# A Nanobody on an Amphi-Trp Domain, One Variant at a Time

The surface in question is a helix with a strand running beside it. On the bacterial Amphi-Trp domain-containing protein, our target, the helical part offers N16, S17, G20, Y21, R23, A24, D27 and R31. The strand offers L34 to G38, and loops carrying F7, H9, D14 and N39 frame the edges. It is a mixed surface: greasy patches, both charges, and a strand with backbone groups free to pair.

The binder is a nanobody, numbered sequentially along its chain. Its long CDR3 loop lay along the target's strand, while CDR1 and CDR2 covered the helix. Everything here, structures and outcomes alike, was computed rather than measured, so each binding effect is a prediction and not an observation.

Target sequence: MEKGREFEHRSLQDGNSIGGYLRALADGFERGELTFKGNGSSLTLNPGSLLEFTLRVESVGDHRRLVLTTEWSERSTTPAPDDLRIGQ

Starting nanobody sequence: QVQLVESGGGLVQPGGSLRLSCAASGSTFRYTLRGWYRQAPGKQRELVAHISSLGYITYADSVKGRFTISRDNAKNTVYLQMNSLKPEDTAVYYCNENSFGEEPGTIYLPGEYQSWGQGTQVTVSS

Predicted structure:
């Protein structure tokens, strides 16, 4: 049964608050460990040596959007098995 | 668990000054935003000022130029110097701390790791 595999949050925050969360996030990337806590649960991620990074900035009319995406495989932080798993 | 203790409220005449203090205990947070909110009778609680662990400050427009927030990290204390006080500044002033994380690599969901003081009354009246 899948549980606690996704953290999502939506709120209104000022720049000082956003800066605080981004600094905490930055320290996690530099350390190679991201632990998200909230709603009585916790999710730990271990980014690999290289991550796919996408930055998208949009400005349409009076609306502005900034989106940052990072993606990686957790297998890149652990040597992939070379053996046939089924034939073991 | 963070505990916040306010002091320094009271009764003052218009044009007067007060200095609020908020001492925190149990805090090991390096990723904090501390500040002051106020709530007048019949009104919603509103931000007055807050300061980050790196010293970045936000003031409500209604208090800019009159109020100054500061932080003494050695004493784990945040201050609000209130000058040129007006009757509309009358409210209960609450110390607040929002934590963004605790140790490197920990990220808290917004709003879930907050602490509030019990409040201190500021009354500005002739």
């Amino acid at each position: 049964m899948e549980k606690g595999r996704e953290f999502e949050h939506r709120s209104l925050q000022d720049g000082n608050s956003i800066g605080g969360y981004l600094r905490a996030l930055a320290d996690g990337f530099e350390r190679g460990e991201l632990t998200f806590k909230g709603n009585g649960s916790s999710l730990t991620l271990n980014p690999g040596s290289l991550l796919e990074f996408t930055l998208r900035v949009e400005s349409v009319g009076d609306h502005r959007r900034l989106v940052l995406t990072t993606e990686w495989s957790e297998r890149s932080t652990t040597p992939a098995p070379d053996d046939l798993r089924i034939g073991q | 668990q963070v505990q916040l203790v306010e002091s320094g409220g009271g009764l003052v005449q218009p044009g007067g000054s007060l200095r609020l203090s908020c001492a925190a205990s149990g805090s090991t947070f390096r990723y904090t935003l501390r500040g002051w909110y106020r709530q007048a009778p019949g009104k919603q609680r509103e931000l007055v000022a807050h300061i980050s662990s790196l010293g970045y400050i936000t003031y409500a427009d209604s208090v800019k130029g009159r109020f100054t927030i500061s932080r003494d990290n050695a004493k784990n204390t945040v201050y609000l110097q209130m000058n040129s006080l007006k009757p509309e500044d009358t409210a209960v002033y609450y110390c607040n701390e929002n934590s963004f994380g605790e140790e490197p690599g920990t990220i808290y969901l917004p709003g879930e790791y907050q602490s509030w003081g019990q409040g201190t009354q500021v009354t500005v009246s002739s």

Each variant was compared with the baseline, meaning the best design so far. The starting nanobody was the first baseline.

## Trial 1: positions 33, 100, 107 and 110

The first variant was L33→I + F100→V + I107→V + P110→L. In the baseline, L33 in CDR1 packed on target S17. The other three sat in CDR3: F100 lay against S17, G20 and Y21, I107 filled a greasy pocket of A24, L25, L34 and F36, and P110 rested on H9 and Y21.

The predicted effect was strongly negative, and the baseline stood. The model gave no trustworthy placement for the variant, so its new contacts can't be read. One plausible contributor is the loss of bulk at 100 and 107, though four mutations came together.

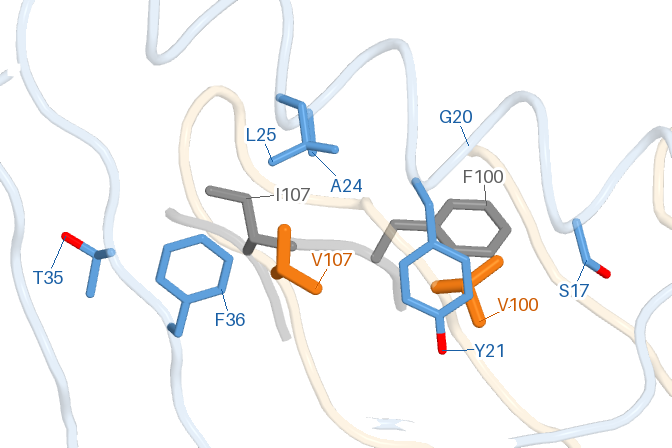
Close-up of I107→V and F100→V near target residues S17, G20, Y21, A24, L25, T35 and F36, with the old side chains gray, the new ones orange and the target's residues blue. The close-ups each come from a single predicted structure, whose polar contacts are dashed; a bond that most other predictions lack is treated as absent in the text.

## Trial 2: positions 52, 98, 108 and 109

Next came S52→Y + N98→S + Y108→N + L109→V. S52, in CDR2, made only slight contact with target N16 and R23. In CDR3, N98 hydrogen-bonded to Y21, Y108 packed on K37, and L109 packed on F7 and G38 while its backbone paired with that of K37.

Again the predicted effect was strongly negative, and the baseline was kept. With no dependable pose, we can't say which contacts survived. The shorter side chains at 98 and 109 may have reached the target less well, but nothing isolates them.

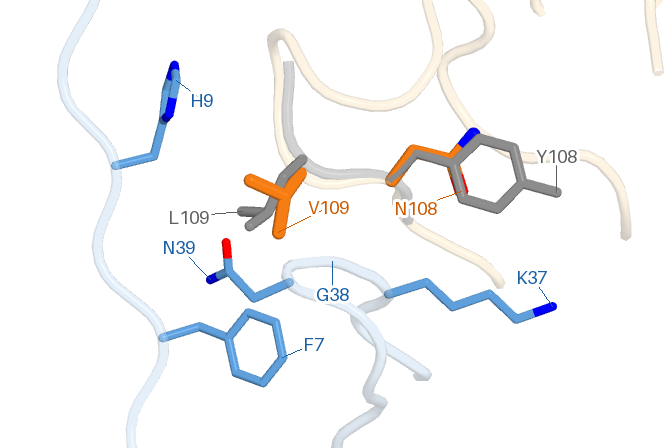
Close-up of L109→V and Y108→N, with target residues F7, H9, K37, G38 and N39.

## Trial 3: positions 98, 100, 108 and 110

This variant stayed within CDR3: N98→K + F100→L + Y108→D + P110→G. The old residues were the hydrogen bond to Y21 (N98), the aromatic packing on S17, G20 and Y21 (F100), the packing on K37 (Y108) and the proline against H9 and Y21 (P110).

A large negative effect was predicted, so the baseline didn't move. Here too the modelled complex was too uncertain to interpret. Leucine is greasy but not aromatic, so it may be a poor stand-in for phenylalanine beside Y21. That is an inference about one mutation among four.

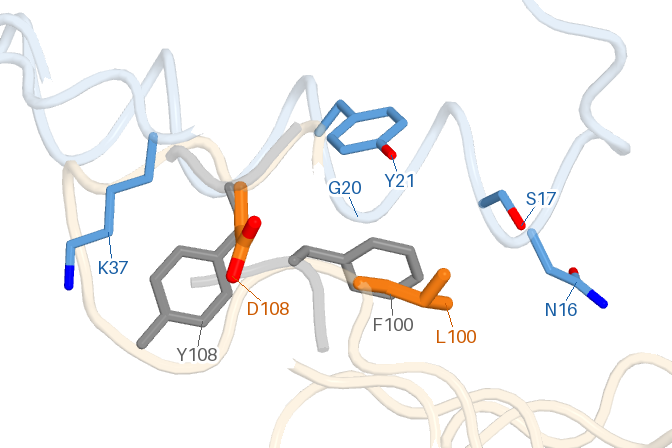
Close-up of F100→L and Y108→D, with target residues N16, S17, G20, Y21 and K37.

## Trial 4: positions 33, 56, 105 and 110

The fourth variant was L33→T + Y56→Q + G105→S + P110→I. L33 packed on S17 and P110 on H9 and Y21. Y56, in CDR2, used its backbone to hydrogen-bond to N16, and G105, in CDR3, paired backbone to backbone with T35 on the target's strand.

Strongly negative was the prediction once more, and the baseline carried on. The pose was unreliable, which leaves the new contacts unknown. Threonine is smaller and more polar than leucine, which may have weakened the packing at 33.

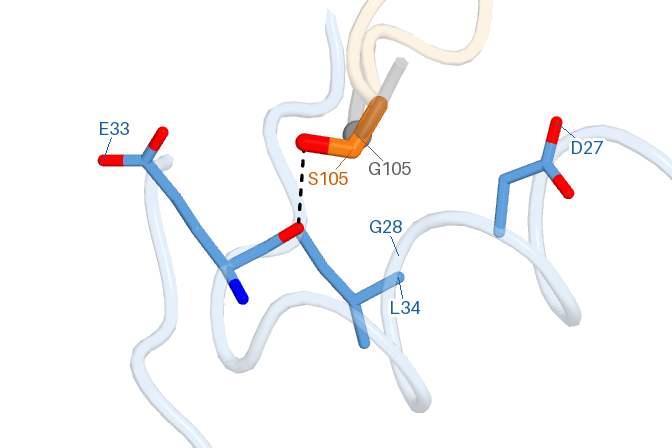
Close-up of G105→S, with target residues D27, G28, E33 and L34.

## Trial 5: positions 54, 99, 108 and 110

Then came L54→E + S99→V + Y108→N + P110→G. L54, in CDR2, packed on target R23. S99 only grazed Y21, Y108 packed on K37, and P110 lay on H9 and Y21.

This time the predicted effect was positive, and the variant became the new baseline. E54 still packed on R23 and added a salt bridge to it. V99 had no steady contact, while N108 and G110 kept only light ones. Elsewhere, T58 gained a hydrogen bond to N16, N98 lost its bond to Y21, and R30 came near R31, a pairing of like charges. Opposite charges at 54 and R23 offer a likely reason, but the four mutations weren't separated.

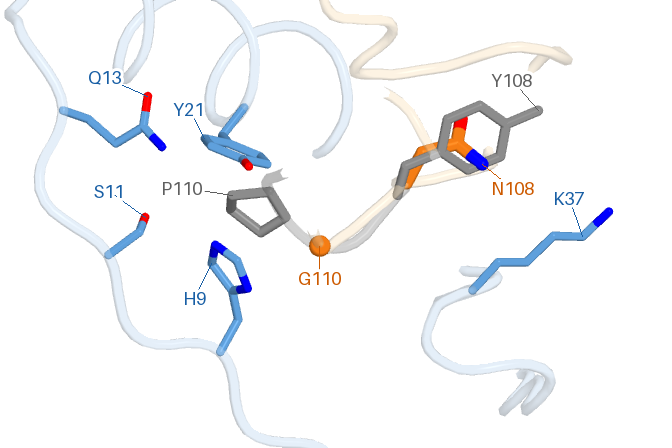
Close-up of P110→G and Y108→N, with target residues H9, S11, Q13, Y21 and K37.

## Trial 6: positions 32, 33, 102 and 108

From that new baseline, the next variant was T32→S + L33→P + E102→D + N108→Y. T32 had no steady contact. L33 now packed on both N16 and S17, E102 in CDR3 made slight contact with K37, and N108 lightly touched Y21 and K37.

The model predicted a strongly negative effect, and the baseline remained. It also failed to place the variant convincingly. Proline restricts the backbone, so P33 may have disturbed CDR1, although the missing contacts can't confirm it.

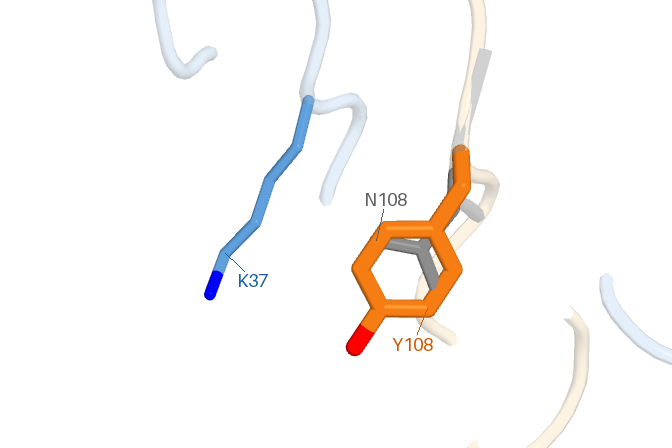
Close-up of N108→Y, with target residue K37.

## Trial 7: positions 33, 102, 105 and 106

Here the mutations were L33→M + E102→Y + G105→D + T106→I. L33 packed on N16 and S17, and E102 sat lightly by K37. The backbone of G105 bonded to D27 and paired with T35, while T106 packed on K37.

Negative, and by a wide margin, was the predicted effect, so the baseline held. No firm pose emerged. An aspartate at 105 would bring negative charge near D27, which could be unfavorable, but that is only one candidate among four.

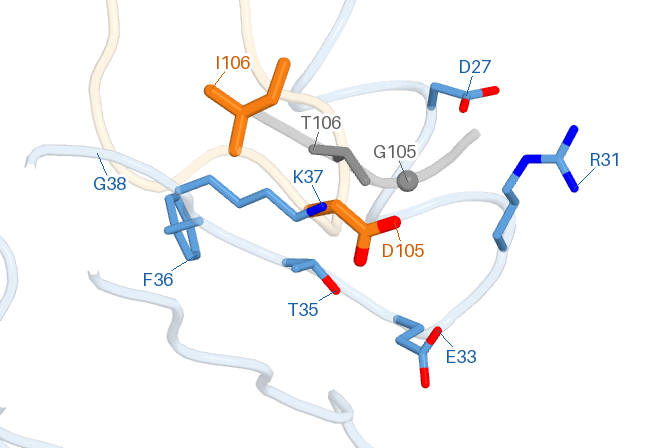
Close-up of G105→D and T106→I, the variant laid onto the earlier design's pose, with target residues D27, R31, E33, T35, F36, K37 and G38.

## Trial 8: positions 28, 29 and 98

This variant was T28→I + F29→A + N98→Q. None of the three old residues had a steady contact with the target: 28 and 29 are in CDR1, and N98 had lost its bond to Y21 when the baseline last changed.

A positive effect was predicted, and this variant became the baseline. I28 and A29 still touched nothing steadily, but Q98 hydrogen-bonded to Y21. E102, not mutated here, formed a salt bridge with K37, and the crowding of R30 against R31 disappeared. Glutamine is longer than asparagine, which may have helped it reach Y21. The mutations at 28 and 29 could still have contributed indirectly.

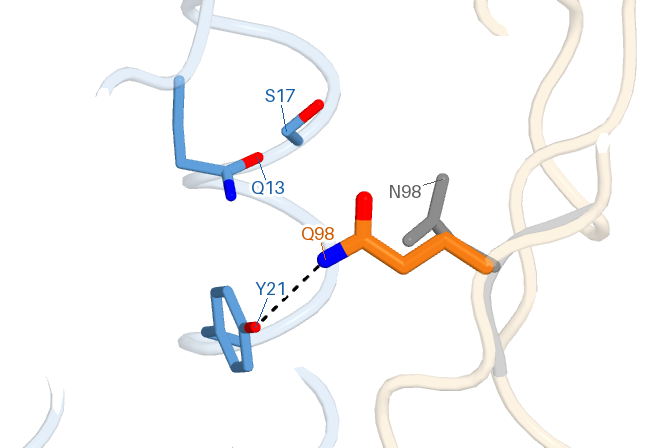
Close-up of N98→Q, with target residues Q13, S17 and Y21.

## Trial 9: positions 31, 33 and 104

Larger side chains followed: Y31→W + L33→F + P104→L. Y31, in CDR1, packed on R23, A24 and D27 and hydrogen-bonded to D27. L33 lay on N16 and S17, and P104 in CDR3 packed on R31.

The predicted effect was strongly negative, and the baseline stayed. Yet W31 and F33 kept the contacts of the residues they replaced, and L104 even added D27. The one listed loss was the backbone hydrogen bond from Y56 to N16. These contacts don't explain so large a drop.

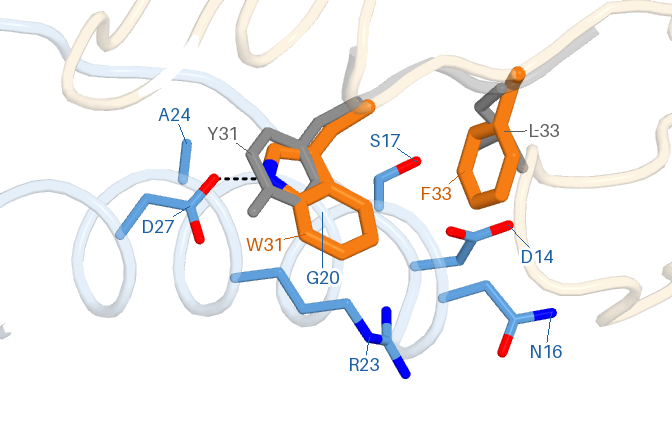
Close-up of Y31→W and L33→F, with target residues D14, N16, S17, G20, R23, A24 and D27.

## Trial 10: positions 54, 102 and 110

The next set was E54→L + E102→P + G110→P. E54 packed on R23 and held a salt bridge with it, E102 held one with K37, and G110 lightly touched H9 and Y21.

Computed binding fell sharply: a strongly negative effect, with the baseline unchanged. The variant had no reliable pose. Neither leucine nor proline carries a charge, so both salt bridges would be impossible, a likely part of the loss.

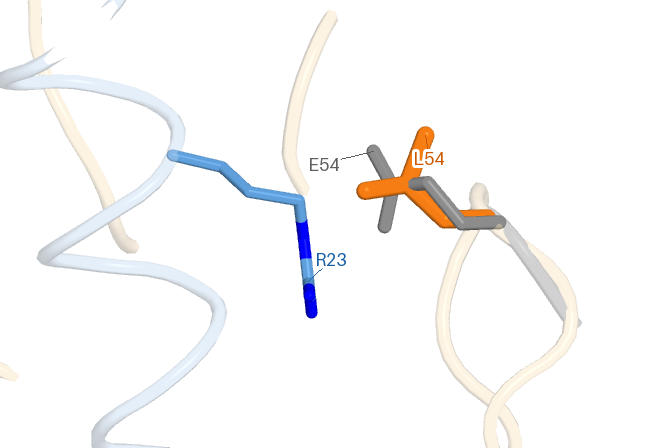
Close-up of E54→L, the variant laid onto the earlier design's pose, with target residue R23.

## Trial 11: positions 31, 100 and 109

This variant was Y31→G + F100→H + L109→I. Y31 had its packing and hydrogen bond at D27, F100 its packing on S17, G20 and Y21. L109 packed on F7, H9 and Y21 and paired its backbone with K37.

The effect was predicted to be negative, though not drastically so, and the baseline stood. G31 lost all steady contact. H100 kept the packing and gained a hydrogen bond to S17, and I109 matched the old leucine. R30 picked up a salt bridge with D27, while Q98 traded its bond to Y21 for one to S17, and T58 lost its bond to N16. Glycine has no side chain to replace tyrosine's contacts, which probably contributed.

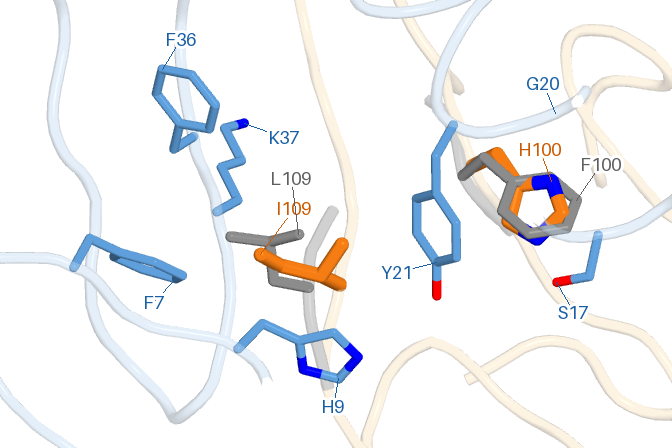
Close-up of L109→I and F100→H, with target residues F7, H9, S17, G20, Y21, F36 and K37.

## Trial 12: positions 54, 102 and 108

Three aspartates came next: E54→D + E102→D + N108→D. The two glutamates held salt bridges with R23 and K37, E54 also packed on R23, and N108 brushed Y21 and K37.

The prediction was a strongly negative effect, so nothing was carried forward. Both salt bridges survived, and D108 touched the target as lightly as before. But D54 no longer packed on R23, and Y31 lost its hydrogen bond to D27. Aspartate's shorter side chain may explain the lost packing, though hardly the full size of the drop.

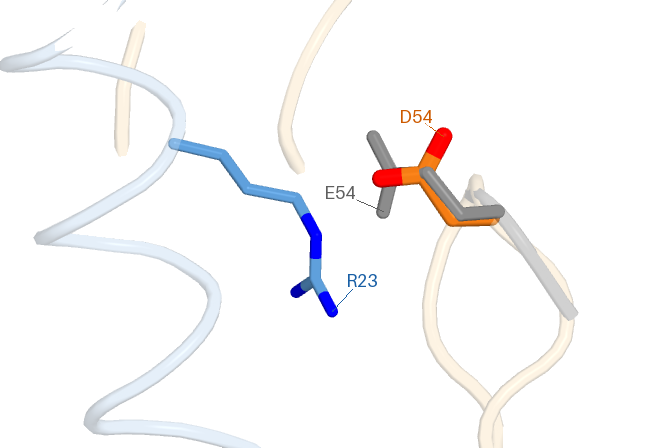
Close-up of E54→D, with target residue R23.

## Trial 13: positions 100, 105 and 109

The variant F100→V + G105→Y + L109→F changed three CDR3 residues. F100 packed on S17, G20 and Y21, G105 paired its backbone with T35, and L109 packed on F7, H9 and Y21.

A negative effect was predicted, and the baseline was retained. V100 lost S17. Y105 packed on D27, R31 and E33, and F109 added F36, with backbone pairing intact at both. Against those gains, E102 lost its salt bridge with K37 and P104 its packing on R31. More contact at 105 and 109 evidently didn't compensate, perhaps because a charge pair had gone.

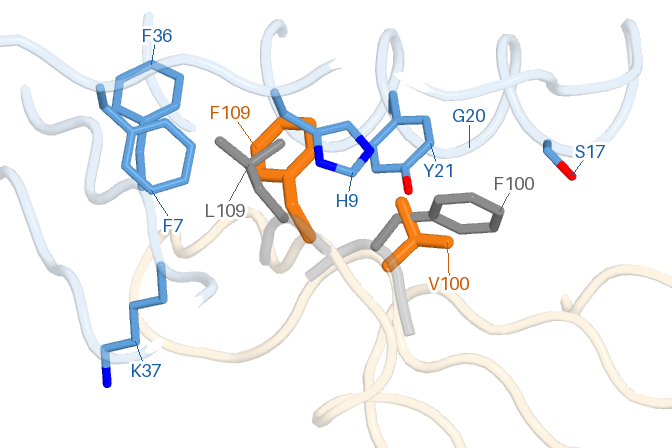
Close-up of L109→F and F100→V, with target residues F7, H9, S17, G20, Y21, F36 and K37.

## Trial 14: positions 31, 50, 107 and 113

Now the mutations were Y31→P + H50→K + I107→V + Y113→K. Y31 made its usual contacts with R23, A24 and D27, and H50 in CDR2 hydrogen-bonded to D14. I107 packed on A24, L25, L34 and F36, and Y113 packed on K37.

The predicted effect was negative, leaving the baseline in place. K50 formed a salt bridge with D14 and a hydrogen bond to S17. However, P31 lost D27, V107 lost L34, and K113 lost steady contact altogether. Lysine facing K37 would set like charges together, a probable reason for that last loss.

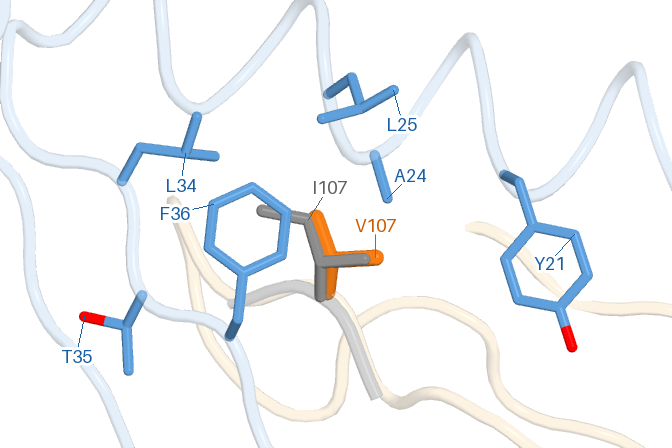
Close-up of I107→V, with target residues Y21, A24, L25, L34, T35 and F36.

## Trial 15: positions 58, 98 and 106

This variant was T58→Q + Q98→N + T106→D. T58, in CDR2, hydrogen-bonded to N16, Q98 did the same to Y21, and T106 packed on K37.

Strongly negative, said the model, and the baseline survived. D106 kept its packing and gained a salt bridge with K37, and R30 gained one with D27. Meanwhile Q58 only skimmed D14 and N16, and N98 had no steady contact. The two lost hydrogen bonds are a reasonable, unproven explanation.

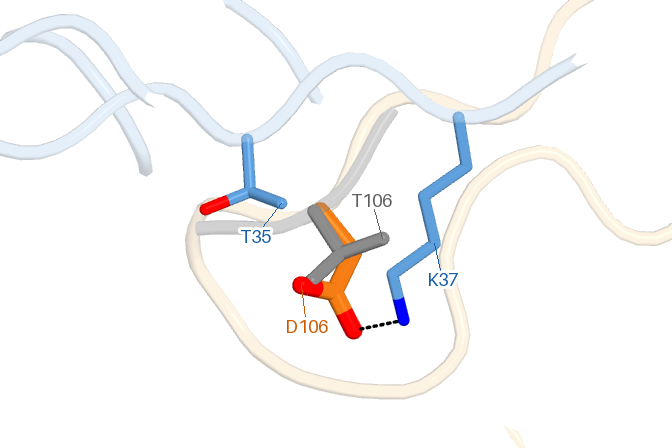
Close-up of T106→D, with target residues T35 and K37.

## Trial 16: positions 32, 54, 102 and 108

Next was T32→S + E54→D + E102→D + N108→Y. T32 touched nothing steadily, E54 and E102 held their salt bridges with R23 and K37, and N108 made its light contacts.

The effect was predicted to be negative, and the baseline persisted. D54 kept the salt bridge but not the packing, and D102 lost contact, although neighboring E103 took up a salt bridge with K37. Y108 packed on K37, while Y31 lost its bond to D27. The shorter acids may again have fallen short.

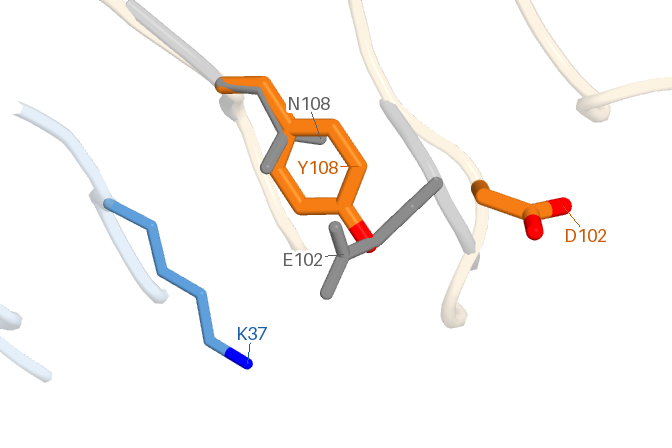
Close-up of N108→Y and E102→D, with target residue K37.

## Trial 17: positions 33, 57 and 112

The mutations here were L33→A + I57→L + E112→R. L33 packed on N16 and S17, and I57 in CDR2 just met N16. E112 in CDR3 packed on G38, its side chain hydrogen-bonding to the backbone of N39.

The model returned a strongly negative effect, and the baseline was untouched. A33 had no steady contact, L57 behaved like I57, and R112 merely skimmed N39 and G40. Alanine is probably too small to fill leucine's place.

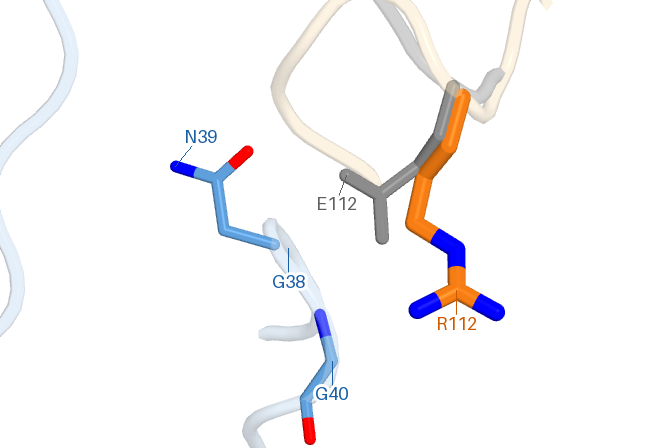
Close-up of E112→R, with target residues G38, N39 and G40.

## Trial 18: positions 31, 54, 57 and 110

Last came Y31→H + E54→W + I57→N + G110→L. Y31 and E54 held their contacts around R23 and D27, while I57 and G110 made only light ones.

A strongly negative effect was predicted, and the baseline stood for good. H31 packed only on A24. W54 spread over G19, G20 and R23, and L110 gained a backbone hydrogen bond to Y21, but E102 lost its salt bridge with K37. Tryptophan is uncharged and cannot pair with R23 as glutamate did, a likely part of the cost.

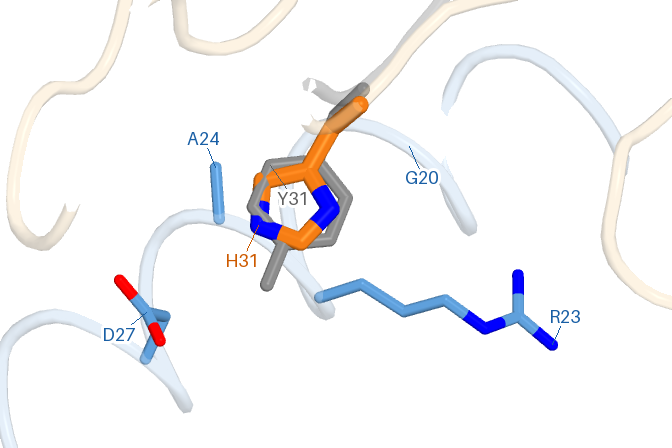
Close-up of Y31→H, with target residues G20, R23, A24 and D27.

## The final design

The best design was therefore the variant from trial 8, carrying the mutations of trials 5 and 8 together. Its predicted improvement over the start was large, with moderate confidence in the modelled interface.

Final nanobody sequence: QVQLVESGGGLVQPGGSLRLSCAASGSIARYTLRGWYRQAPGKQRELVAHISSEGYITYADSVKGRFTISRDNAKNTVYLQMNSLKPEDTAVYYCNEQVFGEEPGTINLGGEYQSWGQGTQVTVSS

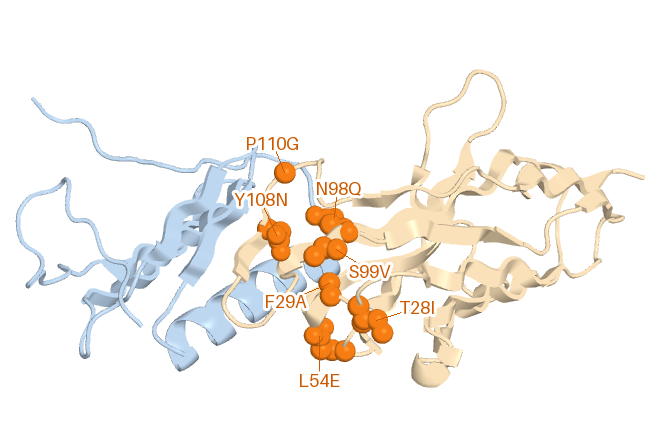
The whole final complex, with the target pale blue, the binder pale orange and the side chains that differ from the start shown as orange spheres.

## What this target wants from a binder

The predictions favor a CDR3 that pairs its backbone with the target's strand through G105, I107 and L109, with greasy side chains at 107 and 109. Every replacement tried at these positions came in a losing group, even where the pairing survived. F100 belongs beside Y21: valine, leucine and histidine all appeared in losing variants.

On the helix, they favor L33 against N16 and S17, and Y31 reaching D27. Tryptophan kept Y31's contacts, yet its group still lost. Glutamate suits position 54, opposite R23, and position 102, near K37; aspartate was a doubtful substitute at both. Q98 suits Y21, and T58 suits N16.

What to avoid, on these predictions, is positive charge at 113 or 112, small residues at 33, and trading the charge at 54 for grease. Added contacts alone were no guarantee. Since the mutations always came in groups, each of these lessons is a preference to test singly, not a rule.